The target is the flagellar protein FlgN from Thiotrichales, or possibly one domain of it: MKRNNQSIKADLINEELKGASELLSLLKKEHEALSNPQTSAVEISSLATQKEQQIKSLEQASQNRMAKIPPSDSELLTPSLKPQWQQLQVLALDCQQQNQINGIIIHSTKKFIEQATAILLGKEPTTELQYGRTGEKINQNQARTIVKA

The starting design is a 69-residue minibinder: DLEARLEELADLPLPERLRRLGRLMRAFRRENRGDPDARARIRALRRLFRENPDIPERAEFATDFGLAQ

In silico complex, binder last:
Amino acid sequence: MKRNNQSIKADLINEELKGASELLSLLKKEHEALSNPQTSAVEISSLATQKEQQIKSLEQASQNRMAKIPPSDSELLTPSLKPQWQQLQVLALDCQQQNQINGIIIHSTKKFIEQATAILLGKEPTTELQYGRTGEKINQNQARTIVKA
Amino acid sequence: DLEARLEELADLPLPERLRRLGRLMRAFRRENRGDPDARARIRALRRLFRENPDIPERAEFATDFGLAQ
């Protein structure tokens, strides 16, 4: 049976879906590892390596798809491709959101280390962490403040 | 000496940095018992722990400092 142009396009979208699904799984494992005090440094490093490899694989799948089906292609609105295309868009957003959450955890952890280091070395007192002066000096913690909004 | 130990951590992966920082904080508390300046720093560290409940290794730090929650 000969494959037609539509079948090839569907296969490209489905390959990208598979890659994005695998990336989301790794991002969720990374989140669990960052949140679990029992997780070893080796385990976190292994997840980071796997995530990097999967990102590169997904970028290649996306480039292969875009060479045949640019995002503006009206064929993506047809019944034959629209479901997979919509699923890919949702999955890409899920990956983006989870990656942002993980990045916030990593950033706040680095900031914690910096603040603890300064306290140990007797540099500045921790007055910027006390709410007695108000919360207006804590804009650098916008991610945590967004929860209030 | 403490500063040199802290600088050695800068190139480590993030989870290992947290673990070793916890050990340095425990040693600092142990080696400076009775020092009022050290007590002020320990109080500041305890406040920092309370304000950062989402740190992945906080449970290990809290146990080391007697702040288990």

The site centers on a largely hydrophobic face of a target helix, running from I106 to L121, with a neighboring patch around S35 and I44. The binder starts with its first three helices and a loop against this surface. All structures and binding outcomes here come from computed predictions of the interface, not from measurements. Each round mutates the binder, working from the best design so far and being compared with it.

## Round 1: Position 55

Binder loop residue I55 rests against target T109 and F112. What does I55->L do?

Result: Predicted affinity is essentially unchanged, and I55 stays. Leucine touches the same residues, so this spot seems to tolerate either shape.

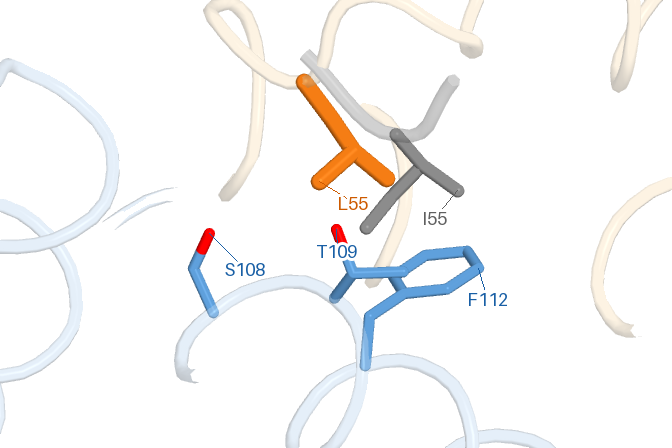
I55->L beside target S108, T109 and F112, with the old side chain gray, the new one orange and the target's residues blue. Only one of the repeated predictions is pictured each time, with dashes for its possible hydrogen bonds; the text follows the consensus of the predictions, so the two can differ.

## Round 2: Helix 3 and its loop

In helix 3, A44 touches target I119, L45 touches A116, I119 and L120, and L48 covers F112, Q115, A116 and I119. Loop residue N52 meets target F112. How does the combination A44->E, L45->M, L48->A and N52->D fare?

Result: Predicted binding is much weaker, and the set is dropped. The pose shifts. M45 still packs against the target and D52 forms a salt bridge with target K111, but E44 loses contact and A48 only grazes Q115. Lost hydrophobic coverage is a likely cost, though no mutation is tested alone.

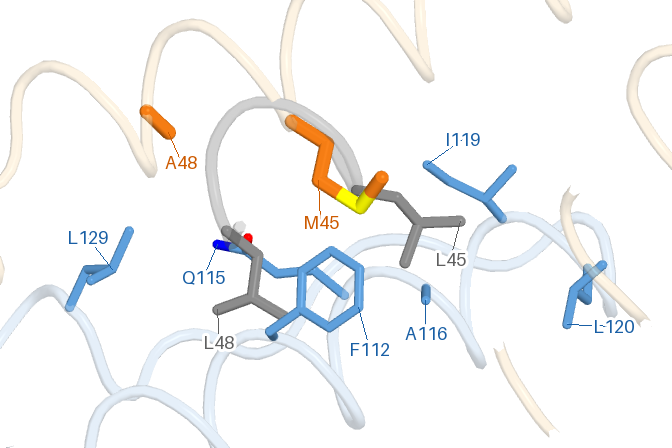
L45->M and L48->A with target F112, Q115, A116, I119 and L120.

## Round 3: Helices 2 and 3

In helix 2, E16 grazes target A41, R17 lies on I113 and M25 on L120. In helix 3, A44 meets target I119. What follows from E16->I, R17->Y, M25->W and A44->Y?

Result: The set is computed to be unfavorable and is left behind. I16 has no stable contact, Y17 adds target K110, and W25 and Y44 hydrogen-bond to target T117 and the T126 backbone, respectively. However, the pose moves and helix 1 loses contacts with target L120 and L121. The added bulk may disturb the wider fit.

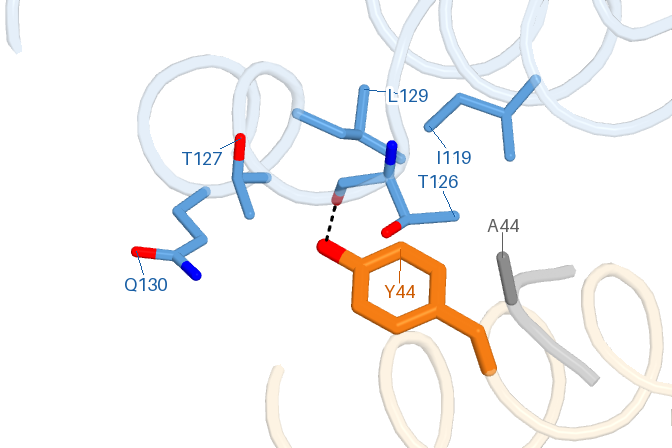
A44->Y near target I119, T126 and Q130, with the old binder overlaid on the new pose.

## Round 4: Positions 45 and 63

L45 in helix 3 sits against target A116, I119 and L120, while T63 in helix 4 has no lasting target contact. What happens with L45->V and T63->A?

Result: Predicted affinity increases, and both mutations carry forward. V45 keeps the old partners and adds target F112, while binder R41 gains packing on target L120. The compact valine may let the helices settle together, although A63, still off the interface, could contribute indirectly.

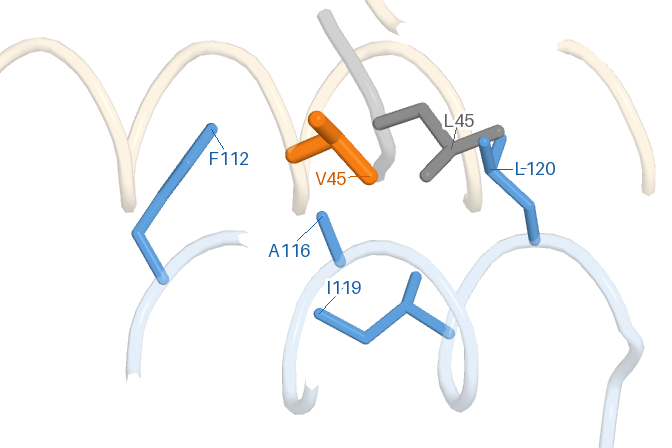
L45->V among target F112, A116, I119 and L120.

## Round 5: Position 13

P13, in the loop before helix 2, touches target A41 and I44. How does P13->L affect the design?

Result: Predicted binding is weaker, so proline remains. Leucine adds target S45, but binder L2 loses target L121. Proline's rigidity may help position the flanking helices.

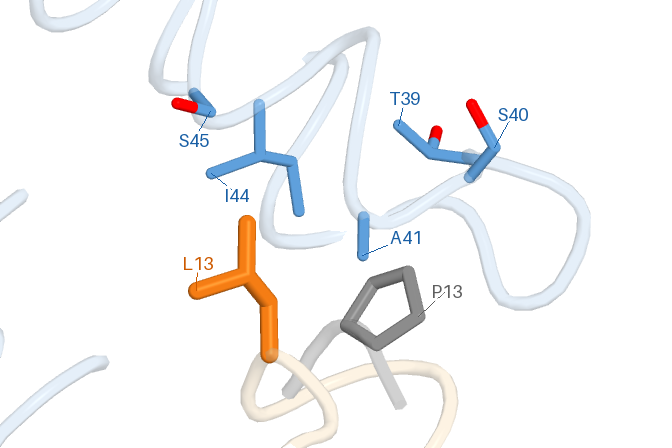
P13->L next to target A41, I44 and S45.

## Round 6: Positions 3 and 16

E3 in helix 1 packs against target L121 and forms a salt bridge with K123. E16 in helix 2 just brushes target P37. What comes of E3->G with E16->R?

Result: The pair is expected to reduce affinity sharply and is discarded. Neither new residue holds a target contact. The pose changes, binder L18 leaves target F112, and binder R17 approaches the similarly charged target K110. Glycine may loosen helix 1, but its effect cannot be separated from that of R16.

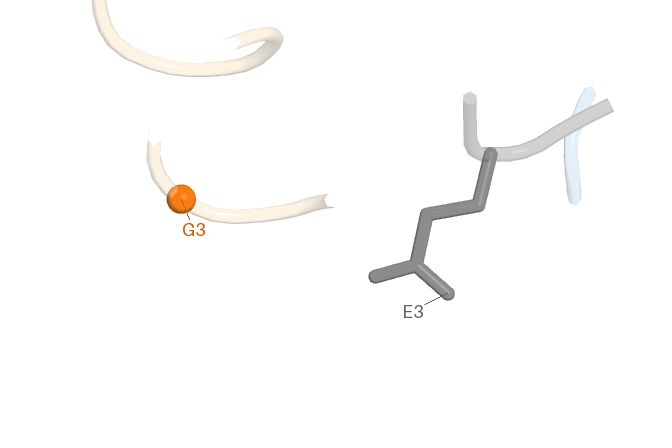
E3->G, with the old binder overlaid on the new pose and no target residue near enough to draw.

## Round 7: Helix 1 and the C-terminal region

E3 still engages target L121 and K123. Loop residue E57 touches target S35, F61 in helix 4 touches target P37, and A68 in the tail has no stable partner. Where do E3->R, E57->N, F61->L and A68->D lead?

Result: Predicted binding is stronger, and all four join the best design so far. N57 only grazes target P37, and the others make no steady contact. In the shifted pose, binder L21 gains target F112 and binder I55 gains target T109. The benefit may come from this repositioning, and no single mutation can take the credit.

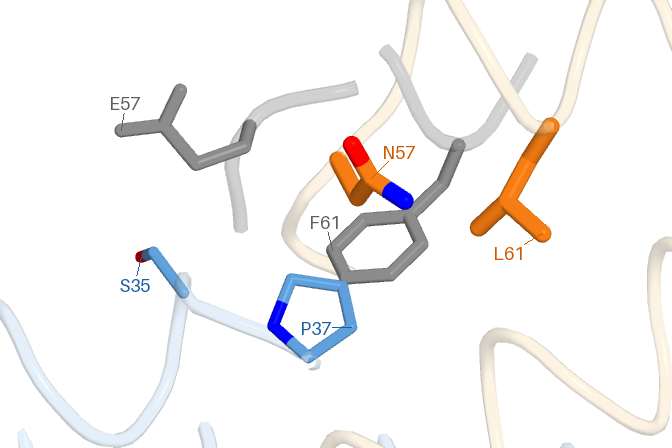
E57->N and F61->L near target S35 and P37.

## Round 8: Positions 24 and 25

In helix 2, L24 has no consistent target contact and M25 leans on target L120. What is the effect of L24->I and M25->F?

Result: Predicted affinity holds about level, and the pair is not adopted. Although the pose shifts, I24 stays off the target and F25 still meets L120. Either hydrophobic side chain appears adequate at position 25.

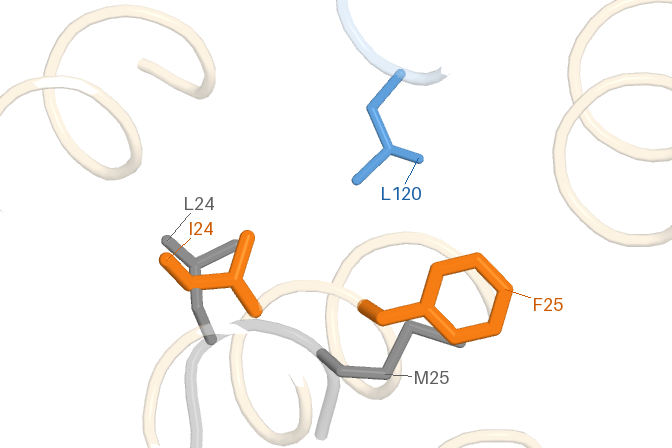
L24->I and M25->F beside target L120.

## Round 9: Positions 3 and 57

R3 in helix 1 has no stable partner, and loop residue N57 brushes target P37. What if R3->E and N57->E restore the original glutamates?

Result: Predicted affinity decreases, so R3 and N57 stay. E3 regains target L121 and E57 packs on P37, but binder P15 and I55 lose target I44 and T109, respectively. This suggests that position 3, position 57 or both contributed in round 7.

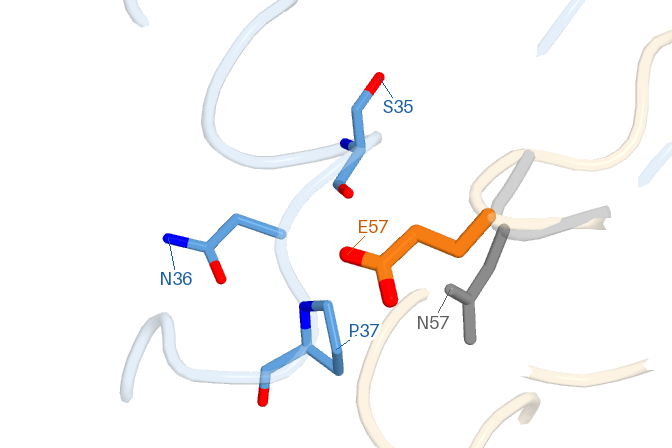
N57->E alongside target S35, N36 and P37.

## Round 10: Position 37

Binder D37, in helix 3, makes no lasting contact with the target. How does D37->E turn out?

Result: The mutation is computed to be favorable and is kept. The pose shifts, yet E37 also stays clear of the target, so its contacts do not explain the gain. Glutamate generally suits helices better than aspartate, which might help indirectly.

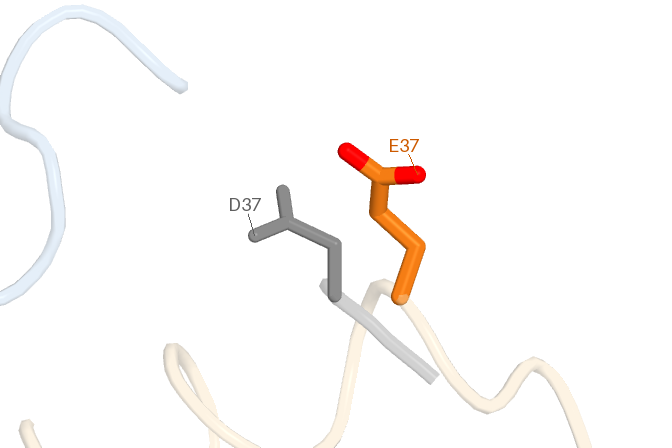
D37->E, with the old binder overlaid on the new pose and no target residue within drawing range.

## Round 11: The start of helix 4

In the current model, R58 and A59 form backbone hydrogen bonds with the backbone of target P37, and pack against target P37 and Q38, respectively. What do R58->P and A59->K do?

Result: They are expected to reduce affinity and are set aside. The pose moves and both positions lose their contacts. Proline has no backbone NH to donate, a plausible cause, though K59 may share responsibility.

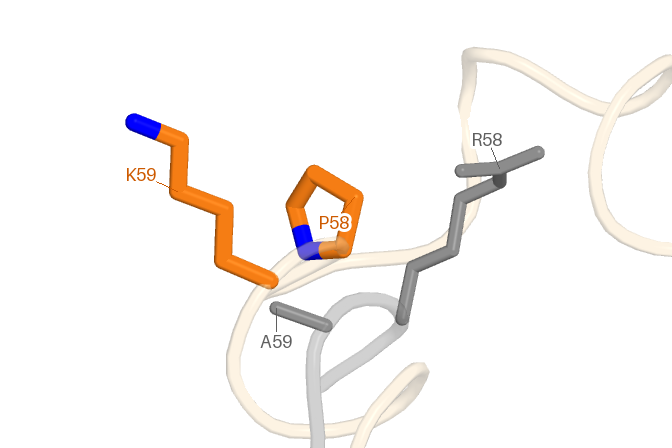
R58->P and A59->K, with the old binder overlaid on the new pose and no target residue close enough to show.

## Round 12: Proline at 57

Loop residue N57 now makes backbone-to-backbone hydrogen bonds with target P37 and T39, and its side chain also bonds to the T39 backbone. How does N57->P fare?

Result: Predicted affinity falls steeply, and N57 remains. P57 merely grazes target P37, and in the altered pose binder L21 loses target F112. Proline lacks both the backbone NH and the side-chain amide, which probably breaks the attachment to this target loop.

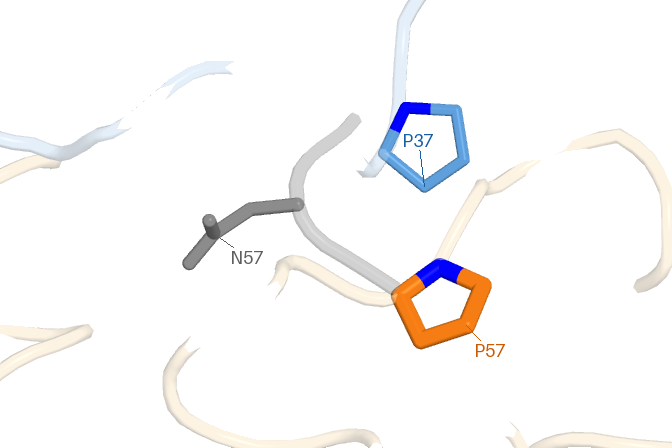
N57->P near target P37, with the old binder overlaid on the new pose.

## Round 13: Glutamine at 57

N57->Q lengthens the side chain of the residue bonded to target P37 and T39 by one carbon. What is the outcome?

Result: Predicted binding is weaker, and the mutation is dropped. Q57 bonds instead to the backbone of target A33, L34 and N36 and touches I44. The pose shifts, and binder L24 leaves target T117 and L120. The amide's reach seems to matter as well as its chemistry.

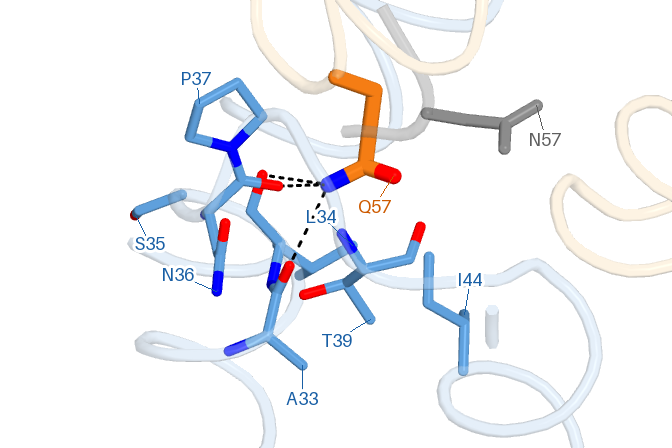
N57->Q with target A33, L34, N36, P37, T39 and I44.

## Round 14: Positions 25 and 57

M25 in helix 2 contacts target L120, and N57 bonds to target P37 and T39. What happens with M25->F and N57->L?

Result: The pair is computed to be unfavorable and is not kept. F25 retains L120, while L57 trades the hydrogen bonds for packing on target S40, A41 and I44. Since F25 was part of a neutral pair in round 8, losing asparagine is the likelier cause.

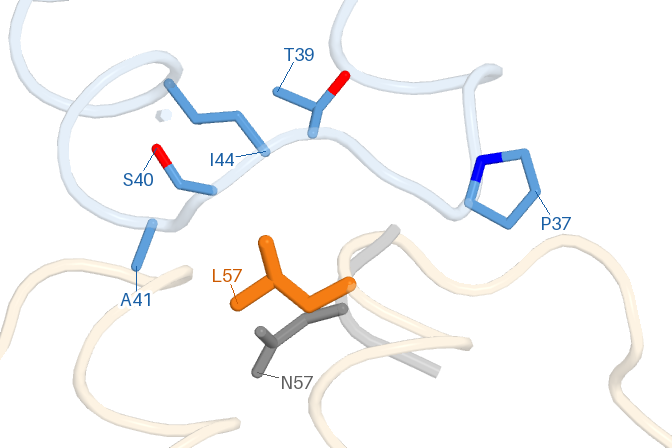
N57->L beside target P37, T39, S40, A41 and I44.

## Round 15: Two helices and a loop

L24 in helix 2 now touches target T117, L120 and L121, and L48 in helix 3 covers F112, Q115, A116 and I119. In the loop, D54 skims target L34, S35 and P37, and I55 meets F112. How do L24->F, L48->M, D54->I and I55->L perform together?

Result: Predicted affinity goes down, and none is adopted. I54 finds target I104 and S108, and L55 adds T109. But the pose shifts, F24 keeps only L120, M48 loses I119, and binder N57 loses its side-chain bond to target T39. These losses may outweigh the new packing.

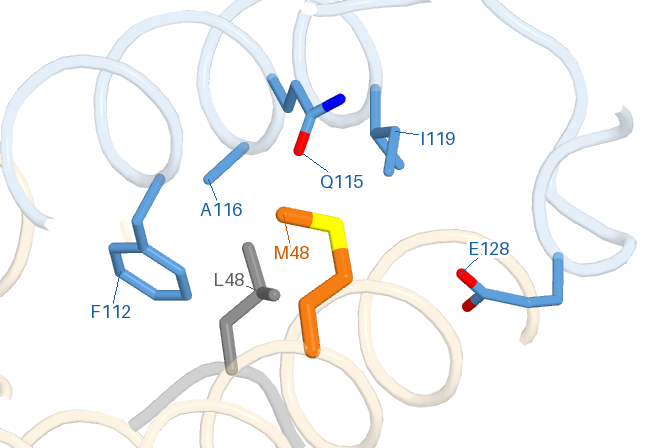
L48->M against target F112, Q115, A116 and I119.

## Round 16: Positions 17 and 56

R17 in helix 2 packs on target K110 and I113, sitting near K110's positive charge while forming a salt bridge with E114. Loop residue P56 nestles against target L34, I44 and T109. What do R17->Y and P56->F bring?

Result: The pair is expected to reduce affinity, so both original residues stay. Y17 keeps the packing and removes the like charge, but gives up the salt bridge. F56 adds target A33 and T39, while the shifted pose separates binder L21 from target F112. Either the lost salt bridge or the bulkier, more flexible loop could be responsible.

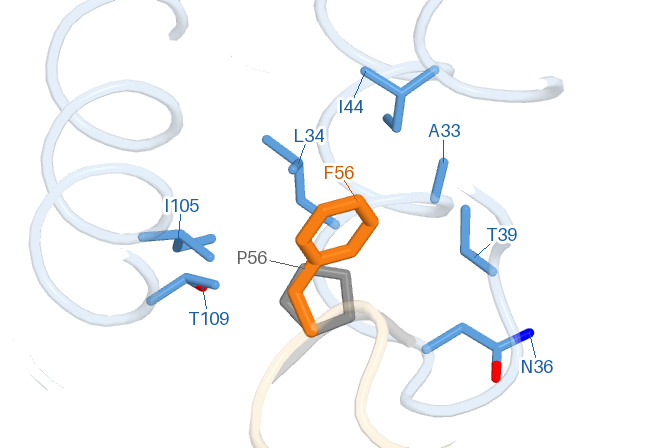
P56->F among target A33, L34, T39, I44 and T109.

## Round 17: Position 21

L21, in helix 2, lies against target F112, I113 and A116. What does L21->E do here?

Result: Predicted binding is far weaker, and leucine is retained. In a shifted pose, E21 keeps I113 and hydrogen-bonds to target T117 but loses F112 and A116. That bond probably cannot repay the cost of placing a charge on a nonpolar surface.

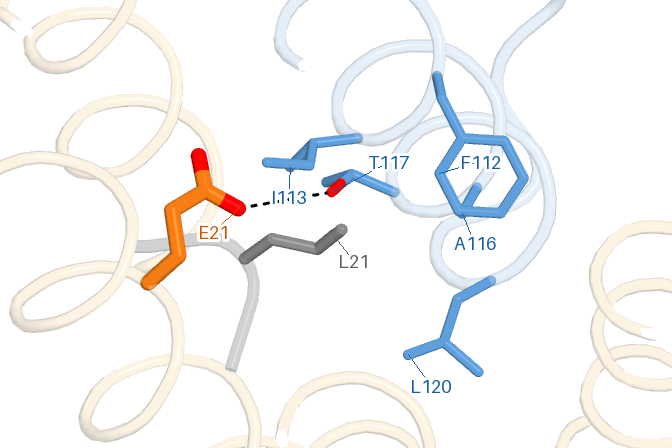
L21->E facing target F112, I113, A116 and T117.

## Round 18: Positions 1 and 56

D1, at the N-terminus, has no steady partner, while loop residue P56 touches target L34, I44 and T109. What follows from D1->E and P56->L?

Result: The pair is computed to be strongly unfavorable and is discarded. E1 stays off the target. L56 gains target I105 and a backbone hydrogen bond to T109, but loses I44 as the pose moves. Together with round 16, this suggests that proline shapes the loop, although neither round isolates it.

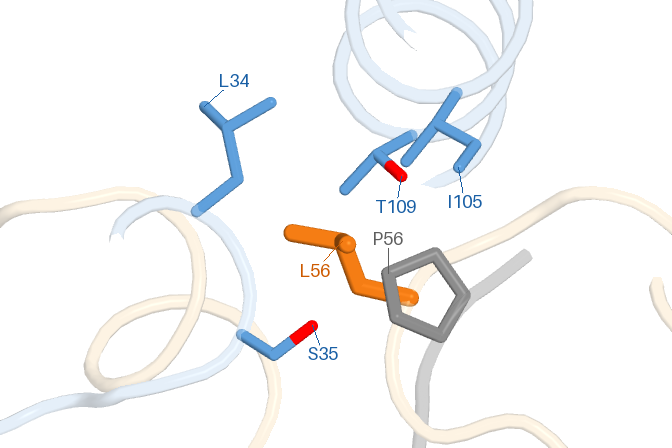
P56->L near target L34, I105 and T109, with the old binder overlaid on the new pose.

## What this target wants

The best design overall comes from round 10 and carries E3->R, D37->E, L45->V, E57->N, F61->L, T63->A and A68->D. Its predicted binding is much stronger than the starting design's, and its interface is modelled with confidence.

Its sequence is: DLRARLEELADLPLPERLRRLGRLMRAFRRENRGDPEARARIRAVRRLFRENPDIPNRAELAADFGLDQ

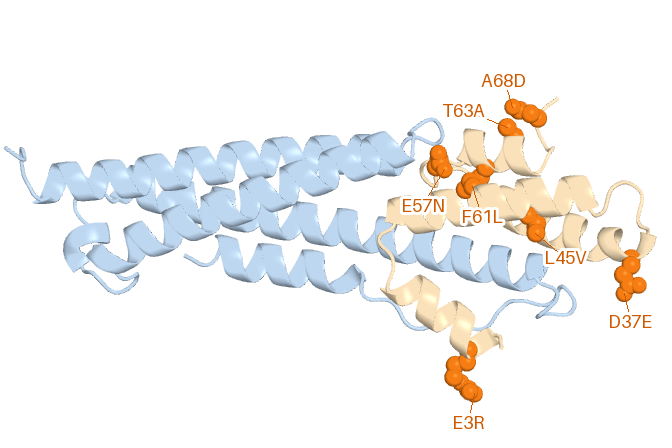
The whole final complex, with the target pale blue, the binder pale orange and the side chains that differ from the start as orange spheres.

The predictions favor hydrophobic coverage of the target helix from F112 to L121. Binder L21 and L48 cover target F112 and A116, while L24, M25, F28 and V45 gather around target L120. Position 21 needs a nonpolar side chain, and leucine at 48 and a compact valine at 45 look preferable, though both were tested only in combinations. Positions 25 and 55 seem to tolerate similar hydrophobic residues. At the edge, binder R17 pairs with target E114.

At the target's P37 to T39 loop, the predictions favor backbone hydrogen bonds from binder positions 57 to 59, with the short amide of asparagine at 57 and a proline just before it. Away from the interface, they favor glutamate over aspartate at binder position 37.

They argue against a charge at 21, proline at 57 and probably 58, and replacing the prolines at 13 or, less certainly, 56. Larger side chains call for caution too, since their new contacts often come with losses elsewhere and weaker predicted binding.